Side-chain swaps in a minibinder against a Methanobrevibacter DGC domain protein

A cysteine set in a loop is the most distinctive residue of this site on the target, a DGC domain protein from Methanobrevibacter. The site also takes in a stretch of strand and helices bearing both hydrophobic and charged side chains. The binder is a helical miniprotein of 65 residues.

Target sequence: MVEEKISLAACNGMSATGLISRVAVADLIDEDEKLISICITATSTDKPAFVKLIKKYPVLGVNGCNNNCVGHILKTKGVDIVGDIDVLSELNDVHCHPKNVARLDEVGEEAVDIIKNKIYEKIRNLD

Starting binder sequence: SNPEQLREFREAVDRILADPKLSPDSKINRINDLADEAILYANPETAEKMMDVAAEAVQKLLDQN

Here is the predicted structure of the unmutated complex.
């Protein structure tokens, strides 16, 4: 079964939910070759290769909070994201409260698993 | 934060490019992840050079499609 490729752009924020966003995306792109990583920091350099990459596939934003920083940054580069995940909101809904900003602890690992599932759920609902 | 850090980054990118088991998109993913991690700890001058290395590699991979 052939699936369309989707790019994931994680928030690089220094919060616990920013860490969860980065780890969840990193796990998924390692596990699934249909998912493509967008580095927001690299994109911000405006180097042609990175700007070309954000335009190749539909982009899903994975934001550490409800500010949608990923969506705003990519819009300045001419890309409208096809959807986004508010990691903080999703984790609050299931009463998961990671607090470690520096490393992934046991609550953080649980949060990553929750967010990985939410990412796939969002991808399935893009139609 | 200096020449050795950049050299190690360049070698890691080259190892990714040479991996015959990875598709071009998988190589792009690995390079972006590597860049994301490395620039957190590099000074601005070293980070800019790392981004040049990463951008050159990604461009080569995009040209294969």
């Amino acid at each position: 079964m052939v699936e369309e490729k989707i790019s994931l752009a994680a928030c690089n924020g220094m919060s616990a939910t920013g860490l969860i966003s980065r780890v969840a995306v990193a796990d998924l792109i390692d596990e699934d070759e249909k998912l493509i990583s967008i580095c927001i920091t690299a994109t911000s350099t405006d180097k042609p290769a990175f700007v070309k990459l954000i335009k190749k596939y539909p982009v899903l934003g994975v934001n550490g909070c409800n500010n949608n920083c990923v969506g705003h940054i990519l819009k300045t580069k001419g890309v409208d994201i096809v959807g986004d995940i508010d990691v903080l909101s999703e984790l609050n809904d299931v009463h998961c409260h990671p607090k470690n900003v520096a490393r992934l602890d046991e609550v953080g690992e649980e949060a990553v698993d929750i967010i990985k599932n939410k990412i796939y759920e969002k991808i399935r609902n893009l139609d | 934060s200096n020449p050795e850090q950049l050299r190690e980054f360049r070698e890691a990118v080259d190892r990714i490019l040479a991996d015959p088991k990875l598709s071009p998109d998988s190589k792009i993913n690995r390079i972006n992840d590597l860049a994301d991690e490395a620039i957190l700890y590099a000074n601005p001058e070293t980070a800019e050079k790392m981004m040049d290395v990463a951008a050159e590699a990604v461009q080569k991979l995009l040209d294969q499609n």

All structures and binding effects here are model predictions, and experiments might show otherwise. Each design makes one or more swaps in the parent, meaning the best binder so far. Swaps always refer to the binder, and target residues are identified as such.

Design 1. M51I exchanges a flexible methionine in binder helix 3 for a branched isoleucine. The starting binder cannot be placed reliably on the target, so M51 has no contacts to describe. The M51I form is predicted to grip the target more tightly. The binder now takes a defined position, with I51 against target A42, T45 and K47. A compact, less mobile side chain may settle more readily onto this patch. M51I is carried forward.

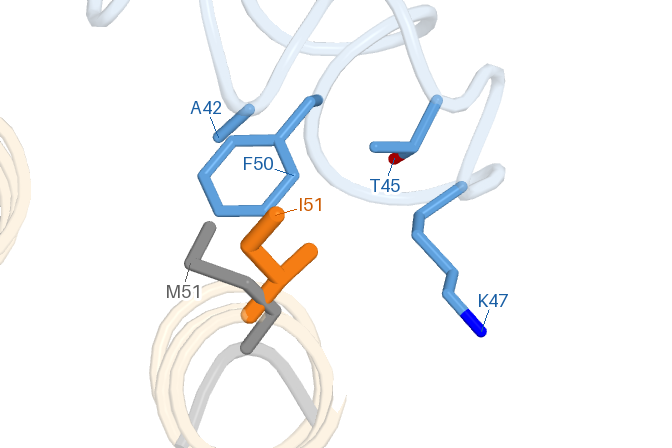
M51I beside target A42, T45, K47 and F50, with the old side chain in gray, the new one in orange and target residues in blue. These views use one predicted model apiece and draw its polar contacts as dashes; the description keeps to bonds found in a majority of the models.

Design 2. A55M lengthens a helix 3 alanine that rests on target K47 and F50. The predicted binding call is a large loss. The model no longer settles on a bound arrangement. The helix probably lies so close to the target here that a methyl group fits and a methionine does not. The parent stays.

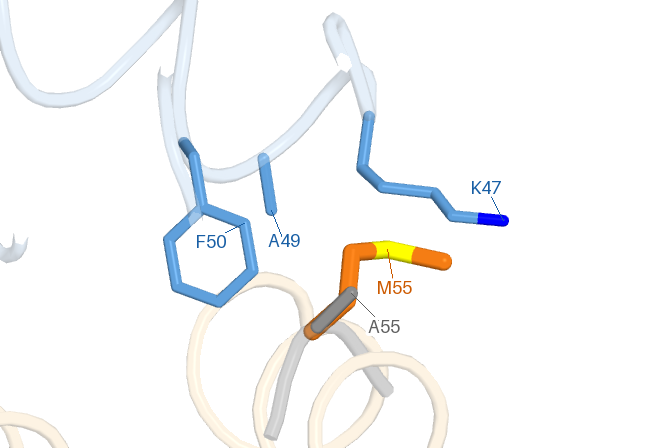
A55M with target K47, A49 and F50.

Design 3. N29Y puts an aromatic ring in helix 2, where the asparagine touches target I29 and I36 and hydrogen-bonds to the backbone of target L35 and S37. Summed up briefly, the prediction is much worse. No dependable complex emerges. Tyrosine likely cannot reproduce the amide's close bonds to the strand, and its ring may hold the surfaces apart. The swap is dropped.

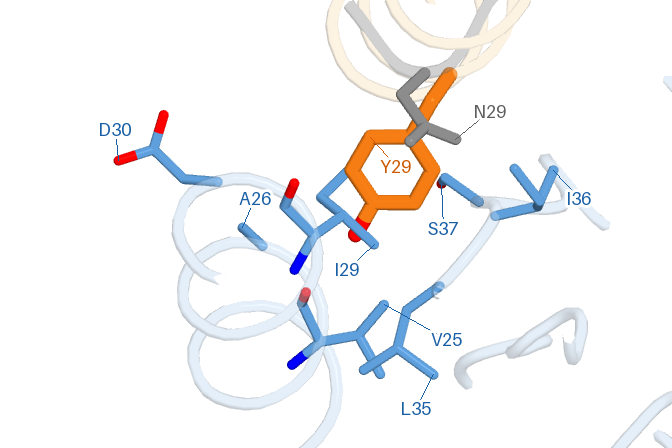
N29Y laid onto the parent's pose, near target I29, L35, I36 and S37.

Design 4. N32Q/D33L changes neighbours in helix 2. Binder N32 hydrogen-bonds to the backbone of target S37 and lies against S37 and C39, while binder D33 only grazes target A26, I29 and S37. In predicted binding, N32Q/D33L versus the parent comes out to the parent's advantage. The variant's placement is too uncertain to read contacts from. The longer amide may overshoot its backbone partner, but the leucine could also be responsible. Neither swap is kept.

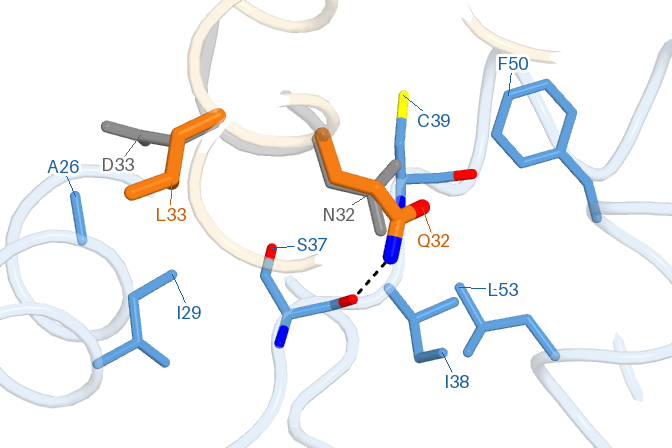
N32Q/D33L with target A26, I29, S37, I38 and C39.

Design 5. A54W places the largest side chain at a helix 3 position where alanine touches target F50. Given A54W, the model expects binding that is essentially unaltered. W54 reaches target C39 and A42 as well as F50. Elsewhere, binder D25 meets target Y57, and binder N29 and N32 gain hydrogen bonds to target S37. However, binder N32 and D36 part from target C39, and binder I51 from target A42. The gains and losses plausibly cancel, and the parent keeps A54.

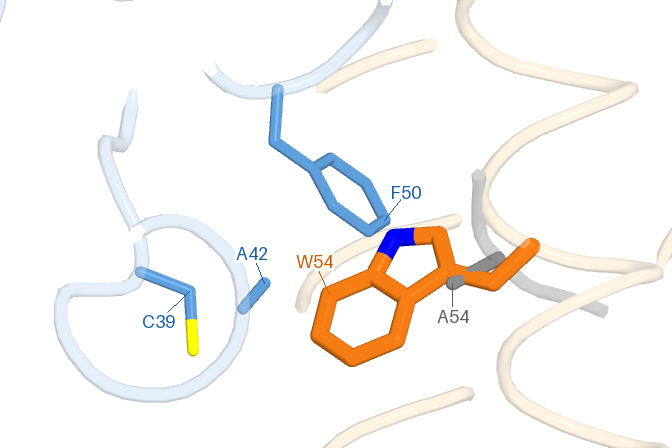
A54W with target C39, A42 and F50.

Design 6. D36Y replaces a helix 2 aspartate that sits against target C39. According to the structural model, D36Y sharply decreases binding. The binder loses its defined position, perhaps because the target loop around C39 leaves too little room for a rigid ring. The parent is unchanged.

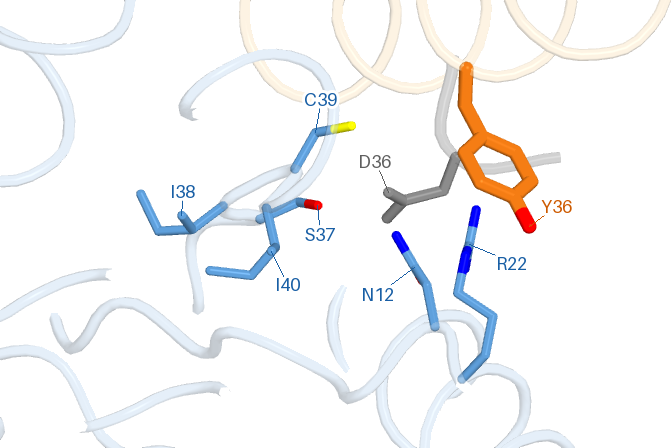
D36Y with target N12, R22, I38 and C39.

Design 7. N29F/A55I enlarges a residue on each of helices 2 and 3. Binder N29 bonds to the backbone of target L35 and S37, and binder A55 lies on target K47 and F50. The N29F/A55I form is predicted to hold the target far less tightly. It has no trustworthy bound structure. Either swap could be enough, since designs 2 and 3 suggest that both positions are cramped. Both are discarded.

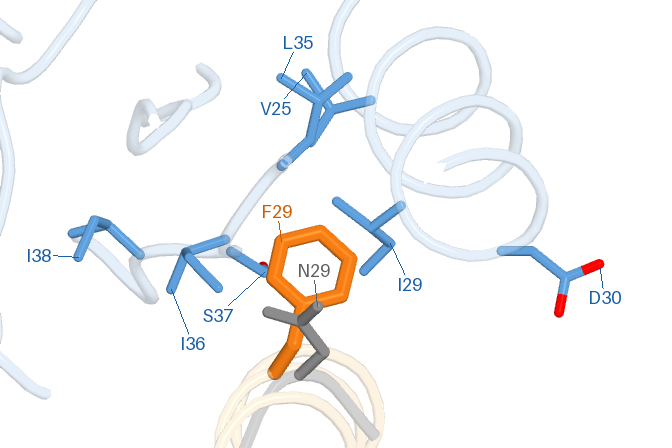
N29F laid onto the parent's pose, near target I29, L35, I36 and S37.

Design 8. D36N/D52Q turns two acids into neutral amides. Binder D36 touches target C39, and D52, in helix 3, forms a salt bridge with target K47. The computed binding call is no real change. N36 stays against target C39, and Q52 holds target K47 through a hydrogen bond. Each amide keeps the old partner, which suggests that neither charge is essential, although opposing effects could be hidden in the pair. The parent stands.

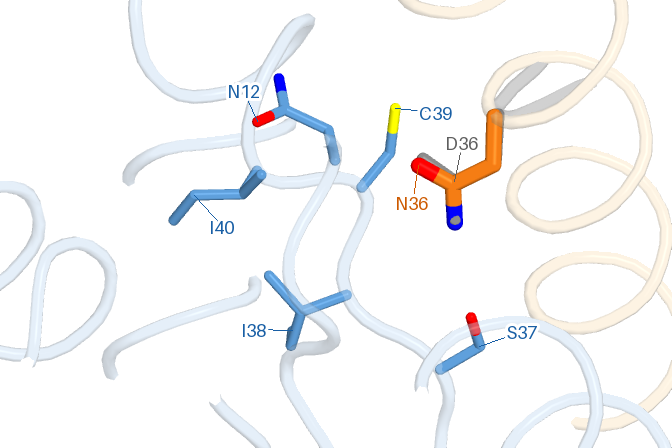
D36N with target N12, S37, I38 and C39.

Design 9. N29S shortens the helix 2 residue that contacts target I29 and I36 and bonds to the backbone of target L35 and S37. Put briefly, the prediction is much better. S29 retains only the contact with target I36 and the bond to the S37 backbone, but its neighbours adjust. Binder D25 now rests on target Y57, while binder N32 meets target I38 and moves its backbone hydrogen bond from target S37 to C39. A smaller polar residue probably lets helix 2 seat more comfortably along the strand. This design becomes the parent.

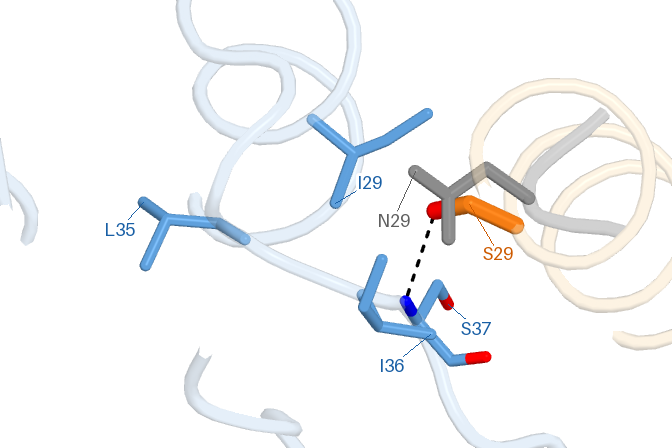
N29S with target I29, L35, I36 and S37.

Design 10. R30H/N32F alters two polar residues of helix 2. Binder R30 forms a salt bridge with target D30, and binder N32 lies along target S37, I38 and C39, bonding to the C39 backbone. Set against the parent, the variant is at a large predicted disadvantage. No convincing docked arrangement remains. Histidine is shorter than arginine and mostly neutral, and phenylalanine cannot replace an amide's hydrogen bond, so both swaps may contribute. Neither goes forward.

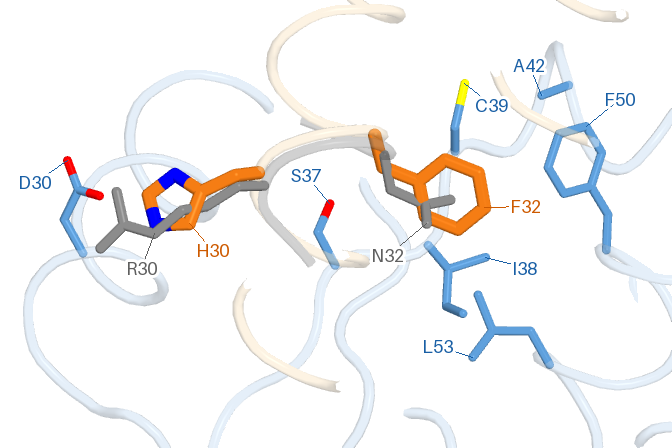
R30H/N32F with target D30, S37, I38 and C39.

Design 11. N32Y/D33E replaces the same asparagine, with its bond to the target C39 backbone, and extends the aspartate that now touches target A26. Given N32Y/D33E, the model expects greatly diminished binding. It cannot place the binder with confidence. Every replacement of N32 so far is larger and belongs to a losing design, hinting at a snug polar site, though each comes with a second swap. The parent is retained.

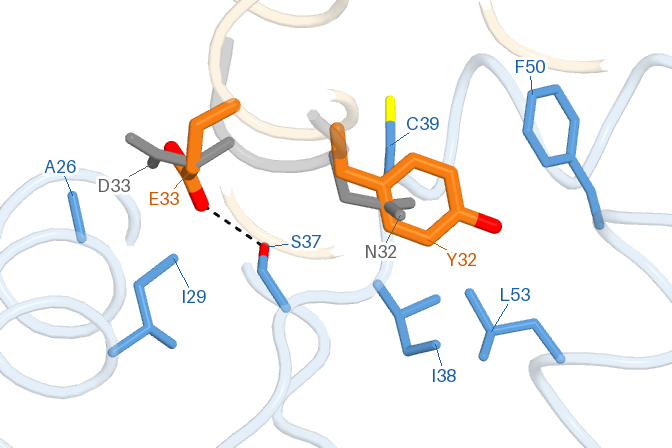
N32Y/D33E with target A26, I29, S37, I38 and C39.

Design 12. D33L/I51M makes the residue beside target A26 hydrophobic and restores methionine where isoleucine meets target A42, T45 and K47. According to the structural model, the pair decreases binding. L33 spreads over target A26, I29 and S37, and M51 keeps the isoleucine's partners. New hydrogen bonds join the binder's S29 backbone to target S37 and binder D36 to target N12. Binder N32 shifts its backbone bond from target C39 back to S37, and binder V58 leaves target F50. The binder may be seated less well despite the added contacts. Design 1 casts suspicion on methionine, but leucine may share the cost. Both swaps are dropped.

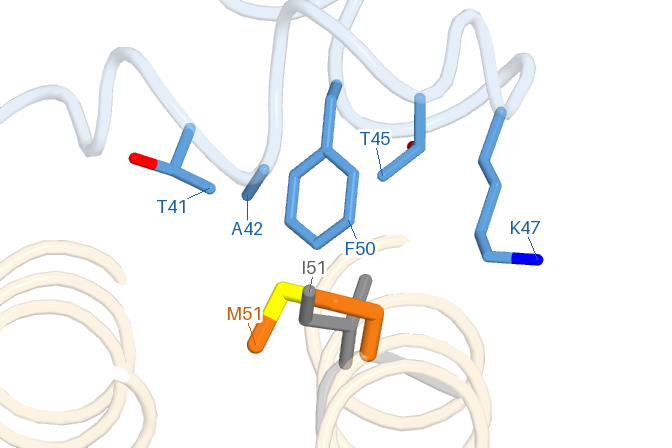
I51M with target T41, A42, T45, K47 and F50.

Design 13. V58F enlarges a helix 3 valine lying against target A49 and F50. The V58F form is expected to grip the target much less tightly. Its position on the target becomes uncertain. As at binder position 55, the likely trouble is too much bulk where two helices already meet closely. V58 stays.

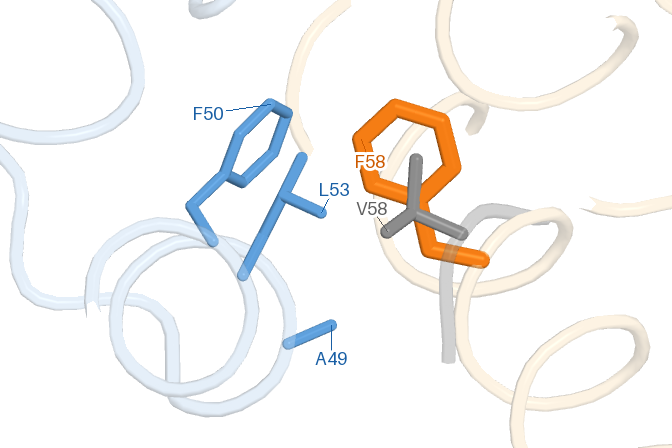
V58F with target A49, F50 and L53.

Design 14. D25V removes a helix 2 carboxylate that forms salt bridges with target K5 and K56 and a hydrogen bond with target Y57, while also touching target I36. The predicted binding call is a heavy loss. V25 merely leans on target K5 and I36. Binder A54 and V58 come away from target F50, although binder D33 reaches target I29 and binder D36 bonds to target N12. The target's lysines and tyrosine probably need a charged, hydrogen-bonding partner. The parent keeps D25.

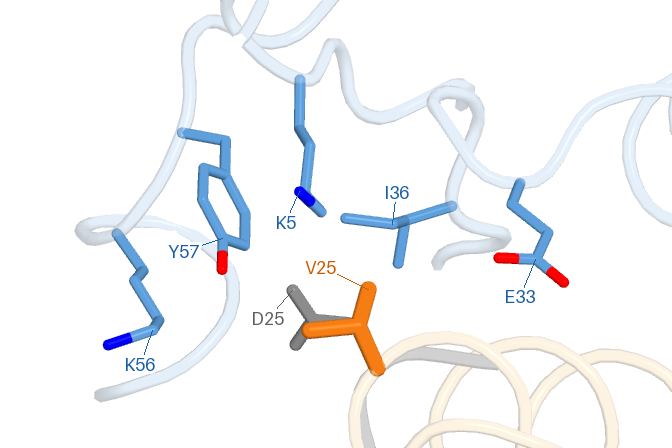
D25V with target K5, I36, K56 and Y57.

Design 15. S29W substitutes tryptophan for the serine that touches target I36 and bonds to the target S37 backbone. In short, the prediction is far worse. The model finds no reliable way to dock this variant. The result agrees with the tyrosine and phenylalanine designs, and the gap beside the strand appears too narrow for a ring. S29 remains.

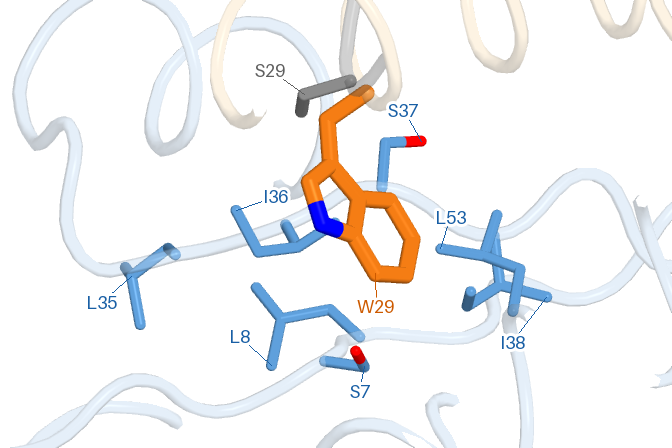
S29W laid onto the parent's pose, near target L35, I36, S37 and I38.

Design 16. A35L/D36T changes adjacent helix 2 residues near target C39, which the alanine only brushes and the aspartate contacts directly. In predicted binding, A35L/D36T versus the parent gives the advantage to the variant. L35 nestles against target C39 and F50, and T36 meets target R22, while binder A54 and V58 lose touch with target F50. Leucine may cover the hydrophobic patch, or threonine may suit the space beside the loop better than aspartate does; this design cannot separate them. Both swaps enter the parent.

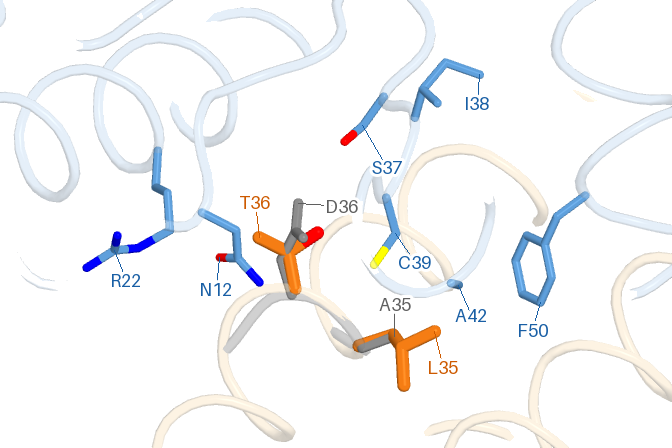
A35L/D36T with target N12, R22, C39 and F50.

Design 17. D25L puts leucine in place of the aspartate that pairs with target K5 and K56, bonds to target Y57 and touches target I36. Given D25L, the model expects diminished binding. L25 lies against target K5, I36 and Y57, and binder L62 picks up target K56, but the salt bridges and hydrogen bond are gone. Leucine's longer reach may compensate better than valine does, yet hydrophobic contact still seems a poor substitute for the carboxylate. The swap is not kept.

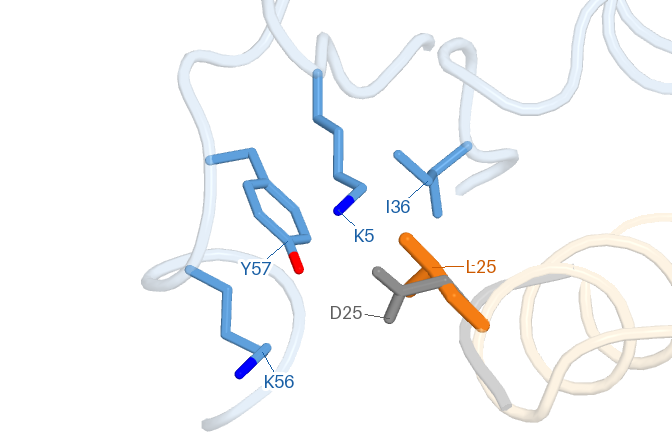
D25L with target K5, I36, K56 and Y57.

Design 18. S26G/L35A trims two helix 2 residues: a serine that skims target E33, and the leucine on target C39 and F50. According to the structural model, the pair leaves binding about the same. G26 has no lasting contact, A35 still touches target C39, and binder A54 and V58 return to target F50. Apparently either helix can cover that ring. This points toward T36 as the source of the gain in design 16, though the accompanying S26G leaves some doubt. The parent stays.

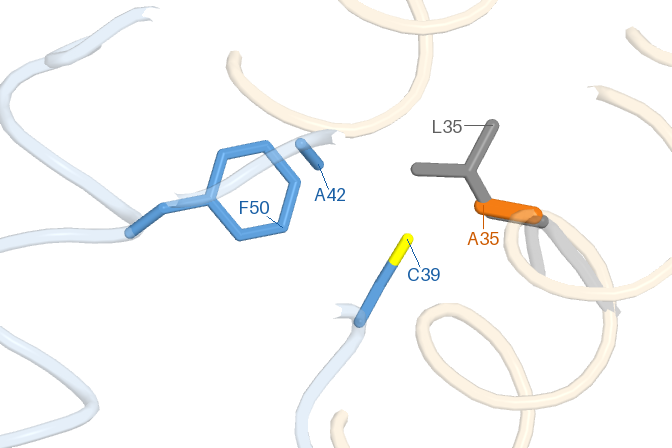
L35A with target C39, A42 and F50.

The best binder overall is design 16, which carries N29S/A35L/D36T/M51I. It is predicted to bind far better than the start, and its interface is modelled with confidence.

Final binder sequence: SNPEQLREFREAVDRILADPKLSPDSKISRINDLLTEAILYANPETAEKMIDVAAEAVQKLLDQN

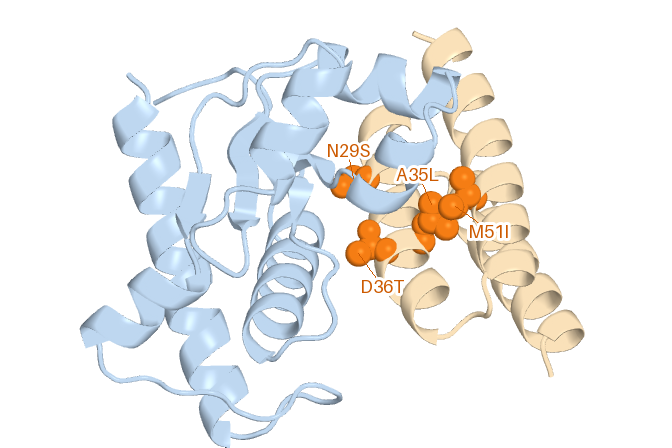
The whole final complex, with the target in pale blue, the binder in pale orange and the side chains that differ from the start as orange spheres.

The predictions favor a binder whose helix 2 meets the target's strand and cysteine loop with short polar side chains. Binder position 25 does best as an aspartate facing target K5, K56 and Y57. Position 29 favors serine bonded to the target S37 backbone, and position 32 appears to suit asparagine bonded to the target C39 backbone. Threonine is the likely preference at 36, while 35 seems to accept alanine or leucine. Binder R30 pairs with target D30, though its contribution is never isolated. Binder I28, I39 and L40 add nonpolar contacts that no swap tests.

On helix 3, the predictions favor compact hydrophobic residues along the target surface from A42 to F50: isoleucine at binder position 51, alanine at 55 and valine at 58. Position 54 has room for tryptophan without benefit, and 52 appears to tolerate a neutral amide. The changes to avoid are hydrophobic replacements at 25, aromatic rings at 29, 36, 58 and probably 32, added bulk at 55, and methionine at 51. At this site, predicted binding benefits more from a close fit that preserves the polar pairings than from larger side chains.